Client: The target is a PRC-barrel domain-containing protein from Bacillaceae: MRTFSLLKGLPVYSHDGKQLGNVVDLLVQEDGKVASIVVEGKRLFQRDTFIPIESVLSFDNDGITISSSTTKYSTRQEKNTHYLNTHHSLAKKFVKSENGEVLGILEDVFFQEELGTIEGYKITDGFFSDISDGKKVIKSNDFTVNKDTIIFKAKRK

The starting binder is a nanobody, numbered sequentially along its chain: QVQLVESGGGLVQAGDSLTLSCAASGRSFRIKDMGWFRQHPGKEREFVASIDWSDGSRYYADSVKGRFTISRDDVKNMVYLQMNSLKPEDTAVYYCAARAYIDDEDGGGTDVYWGQGTQVTVSS

This is the structural model for those sequences.
Amino acid sequence: MRTFSLLKGLPVYSHDGKQLGNVVDLLVQEDGKVASIVVEGKRLFQRDTFIPIESVLSFDNDGITISSSTTKYSTRQEKNTHYLNTHHSLAKKFVKSENGEVLGILEDVFFQEELGTIEGYKITDGFFSDISDGKKVIKSNDFTVNKDTIIFKAKRK
Amino acid sequence: QVQLVESGGGLVQAGDSLTLSCAASGRSFRIKDMGWFRQHPGKEREFVASIDWSDGSRYYADSVKGRFTISRDDVKNMVYLQMNSLKPEDTAVYYCAARAYIDDEDGGGTDVYWGQGTQVTVSS
């Protein structure tokens, strides 16, 4: 089980082993799919680039390798995506159910074996001590987002 | 659509101190980091110092460590470079740089902005 916290900062390599930069964020869609990896380049003060998730060949504890068939990386955030960690990010927002119940604060997300879709959302109870069950996992695909809040939708049929 | 304005440059003697300031202004932006570069005559710009806006981490080029200090005022969106023990080789045009998150109707991203530069001249 891999979390975004473990991905953050990992080096990103092209297929031929050249380091392109480091992971700083993910862009995610409201159905829990990962659209792209946000990469900060090696040179100071350059635009972040967005590498489509389809370009990822592998990742492990030492980094992420991407396909050399990708000829160009975008510097524009894809429409209908959200930063997970850095800018107006999903992380640290309040998490609510559709009926308005506050479930906690988004702490992290995790994936199974591939970076394609968020398997679960790790929620911390921001108001109480973490004594034994202060953390929750939401296995939901769909949500909506406003300024300070993530609202998880009802289960699909 | 971020504007950066430097100030504080000038002519000083070796061993003197100067403080450079840079103010960021504009619409609908959030600073990711800010820093300073310098350019000696006929050479490329080189990194001097930077400060991360999220956690305040500071980074310095080896040539200025121990002599220069970068700091910020995140309420005013300002960055400062305190330059102590100045040497003739510090003579350069100093440029403020910023990376900022930009939100617009075509999607967001990060953009990089540069100031006009301020001359620092250190006479021996």

Consultant: All structures and binding outcomes here are computed predictions, not measurements.

Client: Does D111E make the binder stick better to the target?

Consultant: No, predicted binding is far worse. Asp111, in the binder's CDR3 loop, forms a salt bridge with target Arg47. Glutamate keeps the charge but adds a carbon, and the complex no longer settles into a reliable pose. Reach seems to matter here as well as charge.

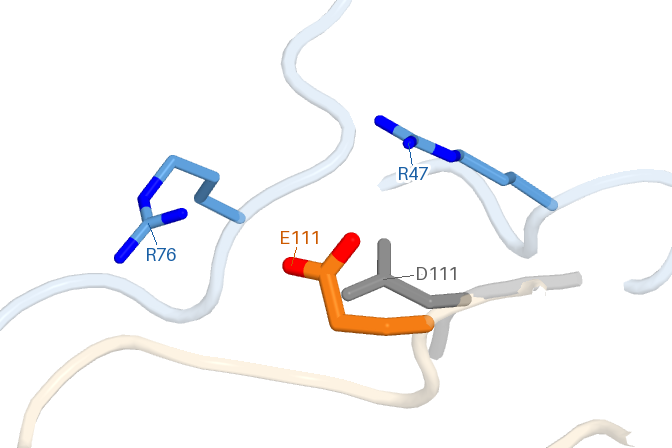
D111E beside target Arg47 and Arg76, with the old side chain gray, the new one orange and target residues blue. These views use one predicted model apiece and draw its polar contacts as dashes; a bond that most other predictions lack is treated as absent in the text.

Client: Would D106S compromise the binder's hold?

Consultant: Yes, it likely would. Asp106 in CDR3 only grazes target Arg76, yet serine leaves the binding position uncertain. So faint a contact explains little, though losing a negative charge near an arginine may contribute.

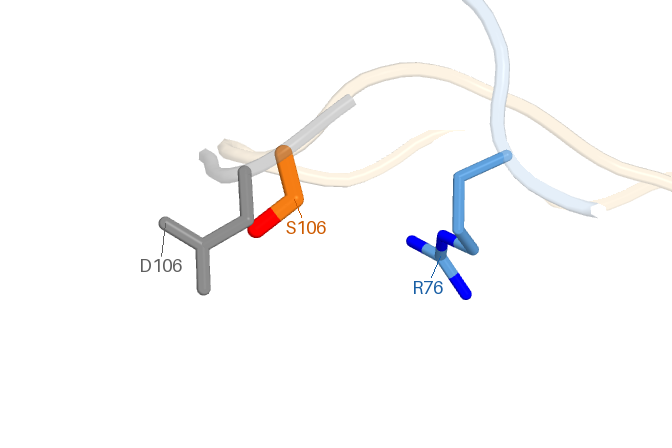
D106S near target Arg76.

Client: Could Y101W give a tighter hold?

Consultant: Yes, a tighter hold is predicted. Tyr101 in CDR3 rests against target His87, while tryptophan covers both His87 and Thr86. The broader ring probably suits this loop, even though binder Asp103 loses its hydrogen bond to target His88. This candidate becomes the parent sequence.

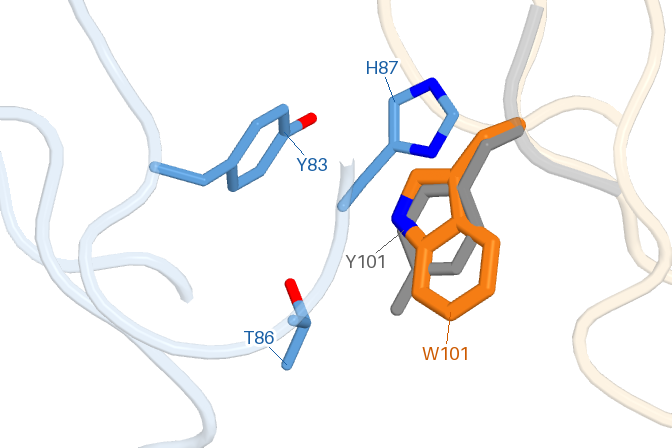
Y101W with target Tyr83, Thr86 and His87.

Client: T110D: good idea or bad idea for binding?

Consultant: Bad idea on this parent, as predicted binding drops sharply. Thr110 in CDR3 lies against target Asp48 and hydrogen-bonds to its backbone. Aspartate keeps both contacts and reaches target Arg47, but puts two negative charges close together. That repulsion may contribute, as may the lost salt bridge between binder Arg99 and target Glu40.

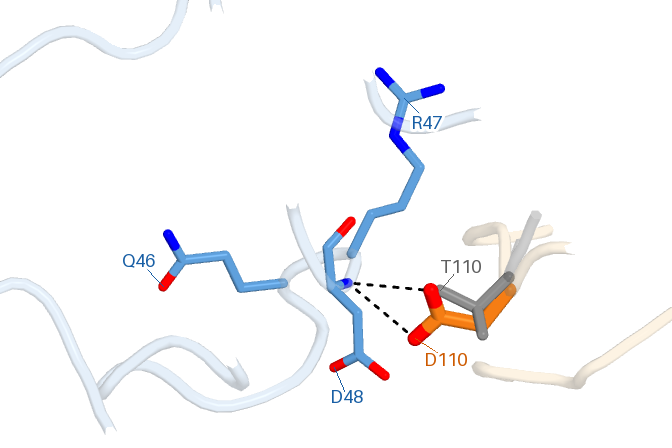
T110D with target Gln46, Arg47 and Asp48.

Client: Would R30Q/R99H/V112Y be preferred over the parent sequence?

Consultant: No, the parent is expected to bind far better. Arg30 in CDR1 hydrogen-bonds to target Thr86 and His87. In CDR3, Arg99 pairs with target Glu40 and touches Phe45 and the Gln46 backbone, while Val112 sits against target Phe45, Gln46 and Arg47. Removing two positive charges and enlarging the valine leaves no dependable pose, and the blame cannot be divided.

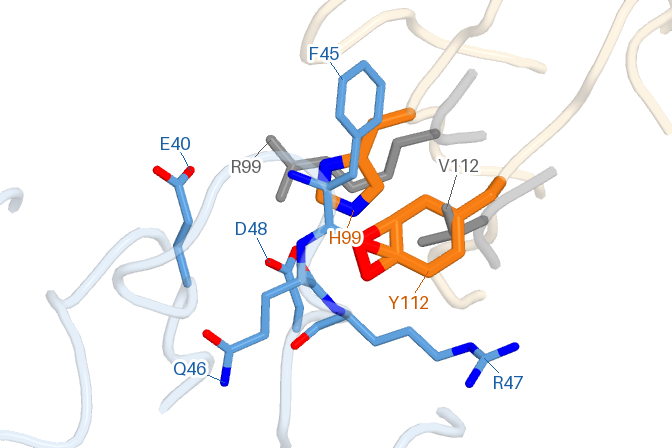
V112Y and R99H with target Glu40, Phe45, Gln46, Arg47 and Asp48.

Client: Does K32H improve binding?

Consultant: No, it makes modelled binding much worse. Lys32 in CDR1 forms a salt bridge with target Asp48. Histidine is shorter and mostly neutral, so it probably cannot replace that pairing, and no trustworthy pose emerges.

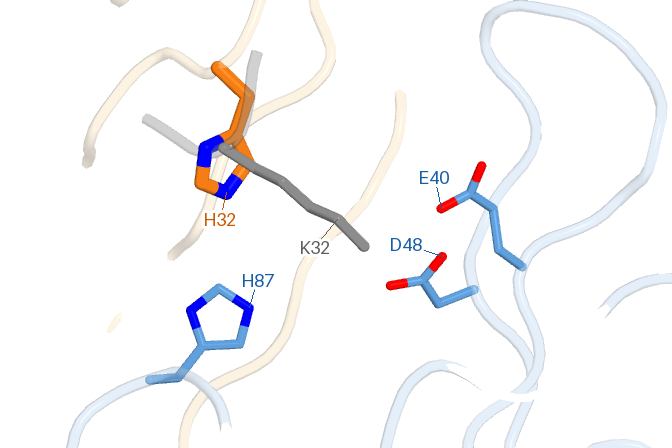
K32H with target Glu40, Asp48 and His87.

Client: Would D33E/A97V/T110D weaken the hold?

Consultant: Unlikely, since the hold is predicted to tighten. Asp33 in CDR1 and Ala97 in CDR3 both touch target Phe45. The longer Glu33 adds a hydrogen bond to its backbone, and Val97 offers it more hydrophobic surface. Asp110 again sits by target Arg47 and the like-charged Asp48. Elsewhere, binder Trp101 gains target Tyr83 and His88, while binder Arg30 lets go of Thr86 and His87.

T110D alone is harmful, so one or both of its companions apparently offset it or alter its setting. All three changes enter the parent sequence.

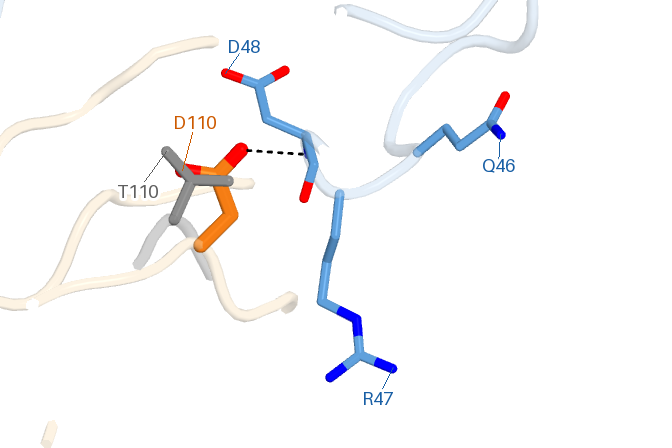
T110D, one of this candidate's changes, with target Gln46, Arg47 and Asp48.

Client: Could G108F tighten the grip?

Consultant: No, the computed grip is looser. Gly108 in CDR3 hydrogen-bonds to target Gln77 through its backbone. Phenylalanine preserves this and leans on target Gln77, Tyr83 and His87. However, binder Trp101 loses its hydrogen bond to Tyr83, and binder Lys32 its salt bridge to Asp48. The ring may be displacing more useful contacts than it adds.

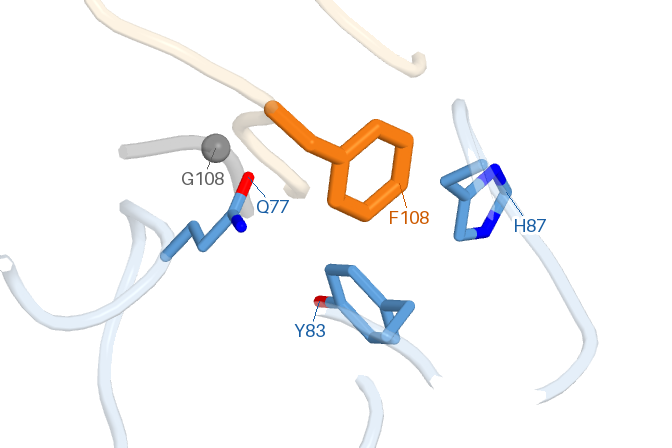
G108F with target Gln77, Tyr83 and His87.

Client: Is V112I a good idea or a bad one?

Consultant: Neither, really. Predicted binding holds steady. Val112 in CDR3 touches target Phe45, and the slightly larger isoleucine also reaches Arg47. The position seems to tolerate the extra carbon without profiting from it, so valine stays.

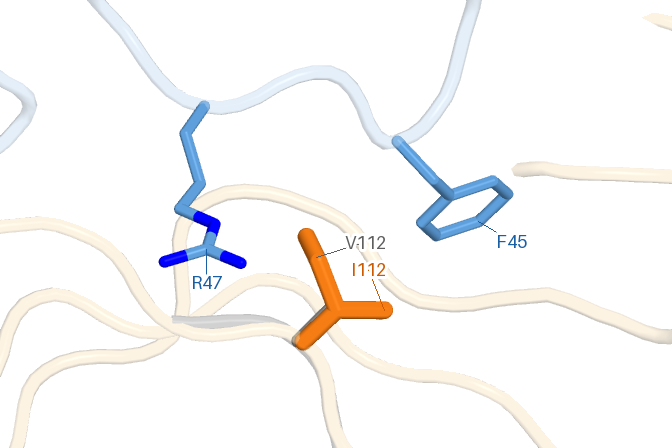
V112I with target Phe45 and Arg47.

Client: Would Y59H engage the target better than the parent sequence?

Consultant: No, neither has a predicted edge. Tyr59 in CDR2 has no consistent contact with the target. Histidine picks up target Leu44, but binder Val112 slips off Phe45, which may cancel any gain. Tyrosine stays.

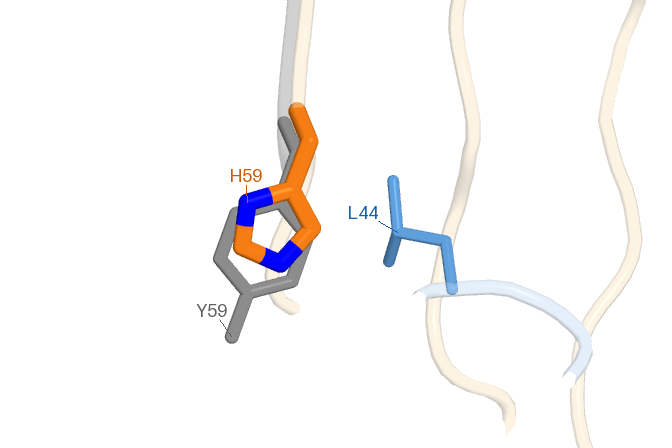
Y59H beside target Leu44.

Client: Does D103E help the binder stick?

Consultant: Yes, it improves predicted binding. Asp103 in CDR3 hydrogen-bonds to target His88, and the longer glutamate keeps that bond while also lying against the histidine. Binder Ile102 gains a backbone hydrogen bond to target Arg76, and binder Asp106 a salt bridge to target Lys79, though Val112 leaves Phe45. The added reach may let the whole loop sit better. The change joins the parent sequence.

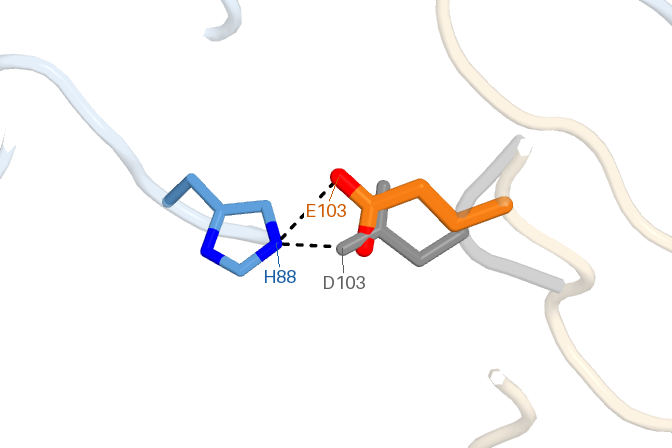
D103E beside target His88.

Client: Would G107S compromise the hold?

Consultant: Yes, and the predicted loss is large. Gly107 in CDR3 only brushes target Arg76 and Gln77, and serine just skims Gln77. Yet Arg76 loses both its hydrogen bond from the binder's Ile102 backbone and its salt bridge with binder Asp104. Glycine probably permits a loop shape that supports those contacts.

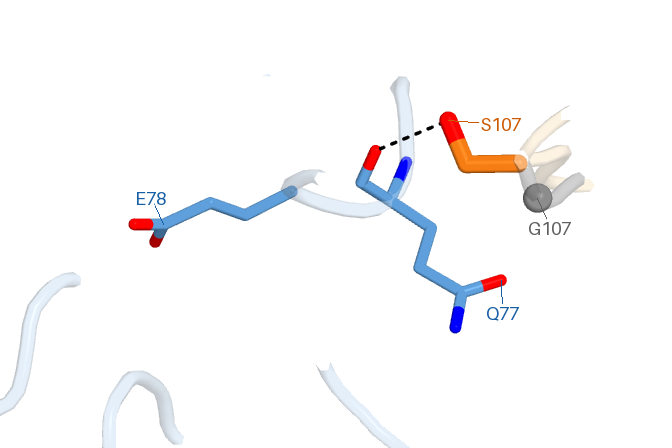
G107S with target Gln77 and Glu78.

Client: Could I102Y give a firmer hold?

Consultant: No, a looser one is expected. Ile102 in CDR3 hydrogen-bonds to target Arg76 through its backbone, and tyrosine does the same. The contacts do not explain the decline.

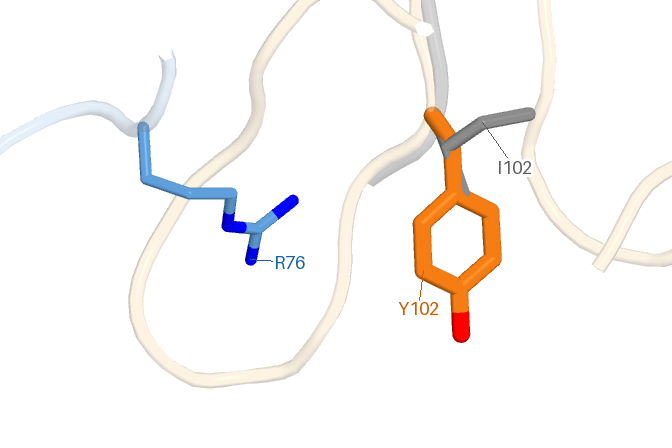
I102Y beside target Arg76.

Client: R30L/M34R/G108W: good or bad for binding?

Consultant: Bad, with a steep fall in modelled binding. In CDR1, leucine gives up Arg30's faint contact with target His87 and His88, while Arg34, like the methionine before it, hardly meets target Phe45. Trp108 rests on target Gln77 but keeps only part of glycine's hydrogen bonding. The binder's Ile102 and Glu103 also lose their bonds to target Arg76 and His88. Bulk at 108 is a suspect, given G108F, but this candidate does not isolate it.

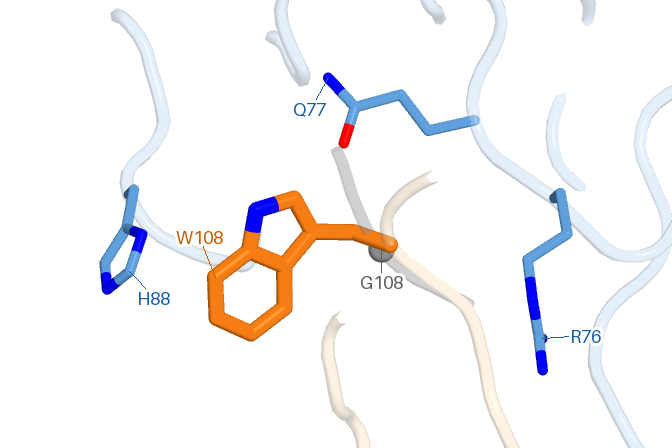
G108W with target Arg76, Gln77 and His88.

Client: Would D104Y/D106N/G109H be preferred over the parent sequence?

Consultant: No, the parent binds far better in the predictions. In CDR3, Asp104 and Asp106 form salt bridges with target Arg76 and Lys79, which their neutral replacements cannot make. His109, like the glycine it replaces, makes only glancing contact. Binder Gly108 also loses its backbone pairing with target Gln77. The missing charges are a plausible cause, though the three changes act together.

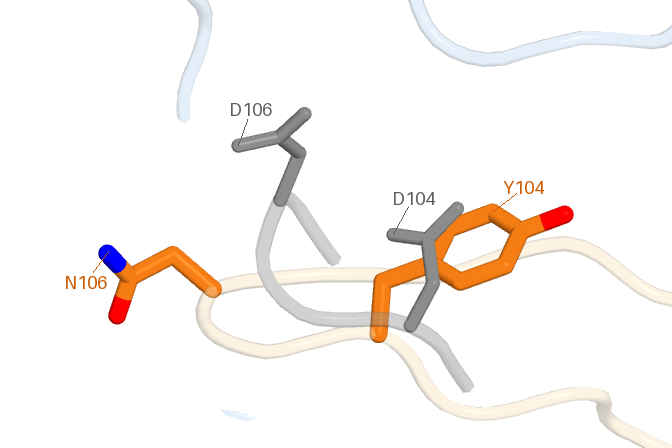
D106N and D104Y, with the old binder laid onto the new pose and no target residue close enough to draw.

Client: Does G107A make the binder stick better?

Consultant: No, predicted binding is much worse. Alanine presses against target Gln77, which glycine only brushes, but binder Ile102 loses its bond to target Arg76 and binder Asp106 its salt bridge to target Lys79. Serine also disturbs neighboring contacts, suggesting that even a small side chain here distorts the loop.

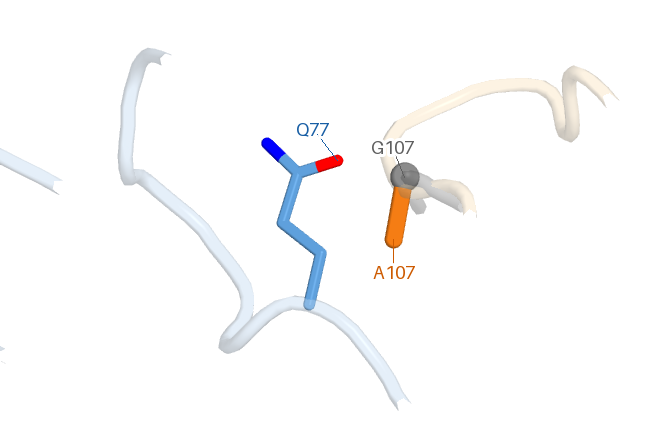
G107A beside target Gln77.

Client: Which design is best overall?

Consultant: The one carrying D33E/A97V/Y101W/D103E/T110D. It is predicted to bind far better than the starting nanobody, with a confidently modelled interface.

Its sequence is: QVQLVESGGGLVQAGDSLTLSCAASGRSFRIKEMGWFRQHPGKEREFVASIDWSDGSRYYADSVKGRFTISRDDVKNMVYLQMNSLKPEDTAVYYCVARAWIEDEDGGGDDVYWGQGTQVTVSS

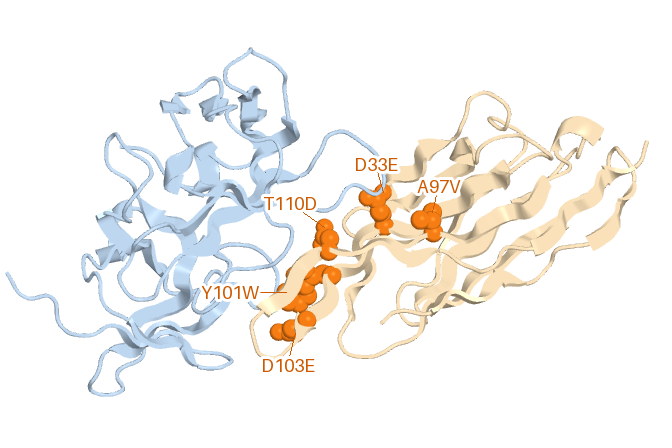
The final complex, with the target pale blue, the binder pale orange and side chains that differ from the start as orange spheres.

Client: What does this target want from a binder?

Consultant: The predictions favor a binder that grips the target's loops, mainly with CDR3. Target Phe45 is surrounded by binder Glu33, Phe37, Ser50, Val97 and Arg99, with binder Phe47 against target Leu44. Target Tyr83, His87 and His88 suit a broad aromatic ring at binder position 101 and the reach of glutamate at 103.

They also favor matched charges: binder Lys32 and Arg99 toward target Asp48, and binder aspartates at 104, 106 and 111 toward target Arg76, Lys79 and Arg47, respectively. Glycine is preferred at binder positions 107 and 108, beside target Gln77, and isoleucine over tyrosine at 102.

They argue against removing those charges, lengthening Asp111, adding a side chain at 107 or placing a large ring at 108. Aspartate at 110 comes out ahead only in the company of Glu33 and Val97. Extra contact is not enough by itself, as the favored design also preserves the loop's salt bridges and backbone hydrogen bonds.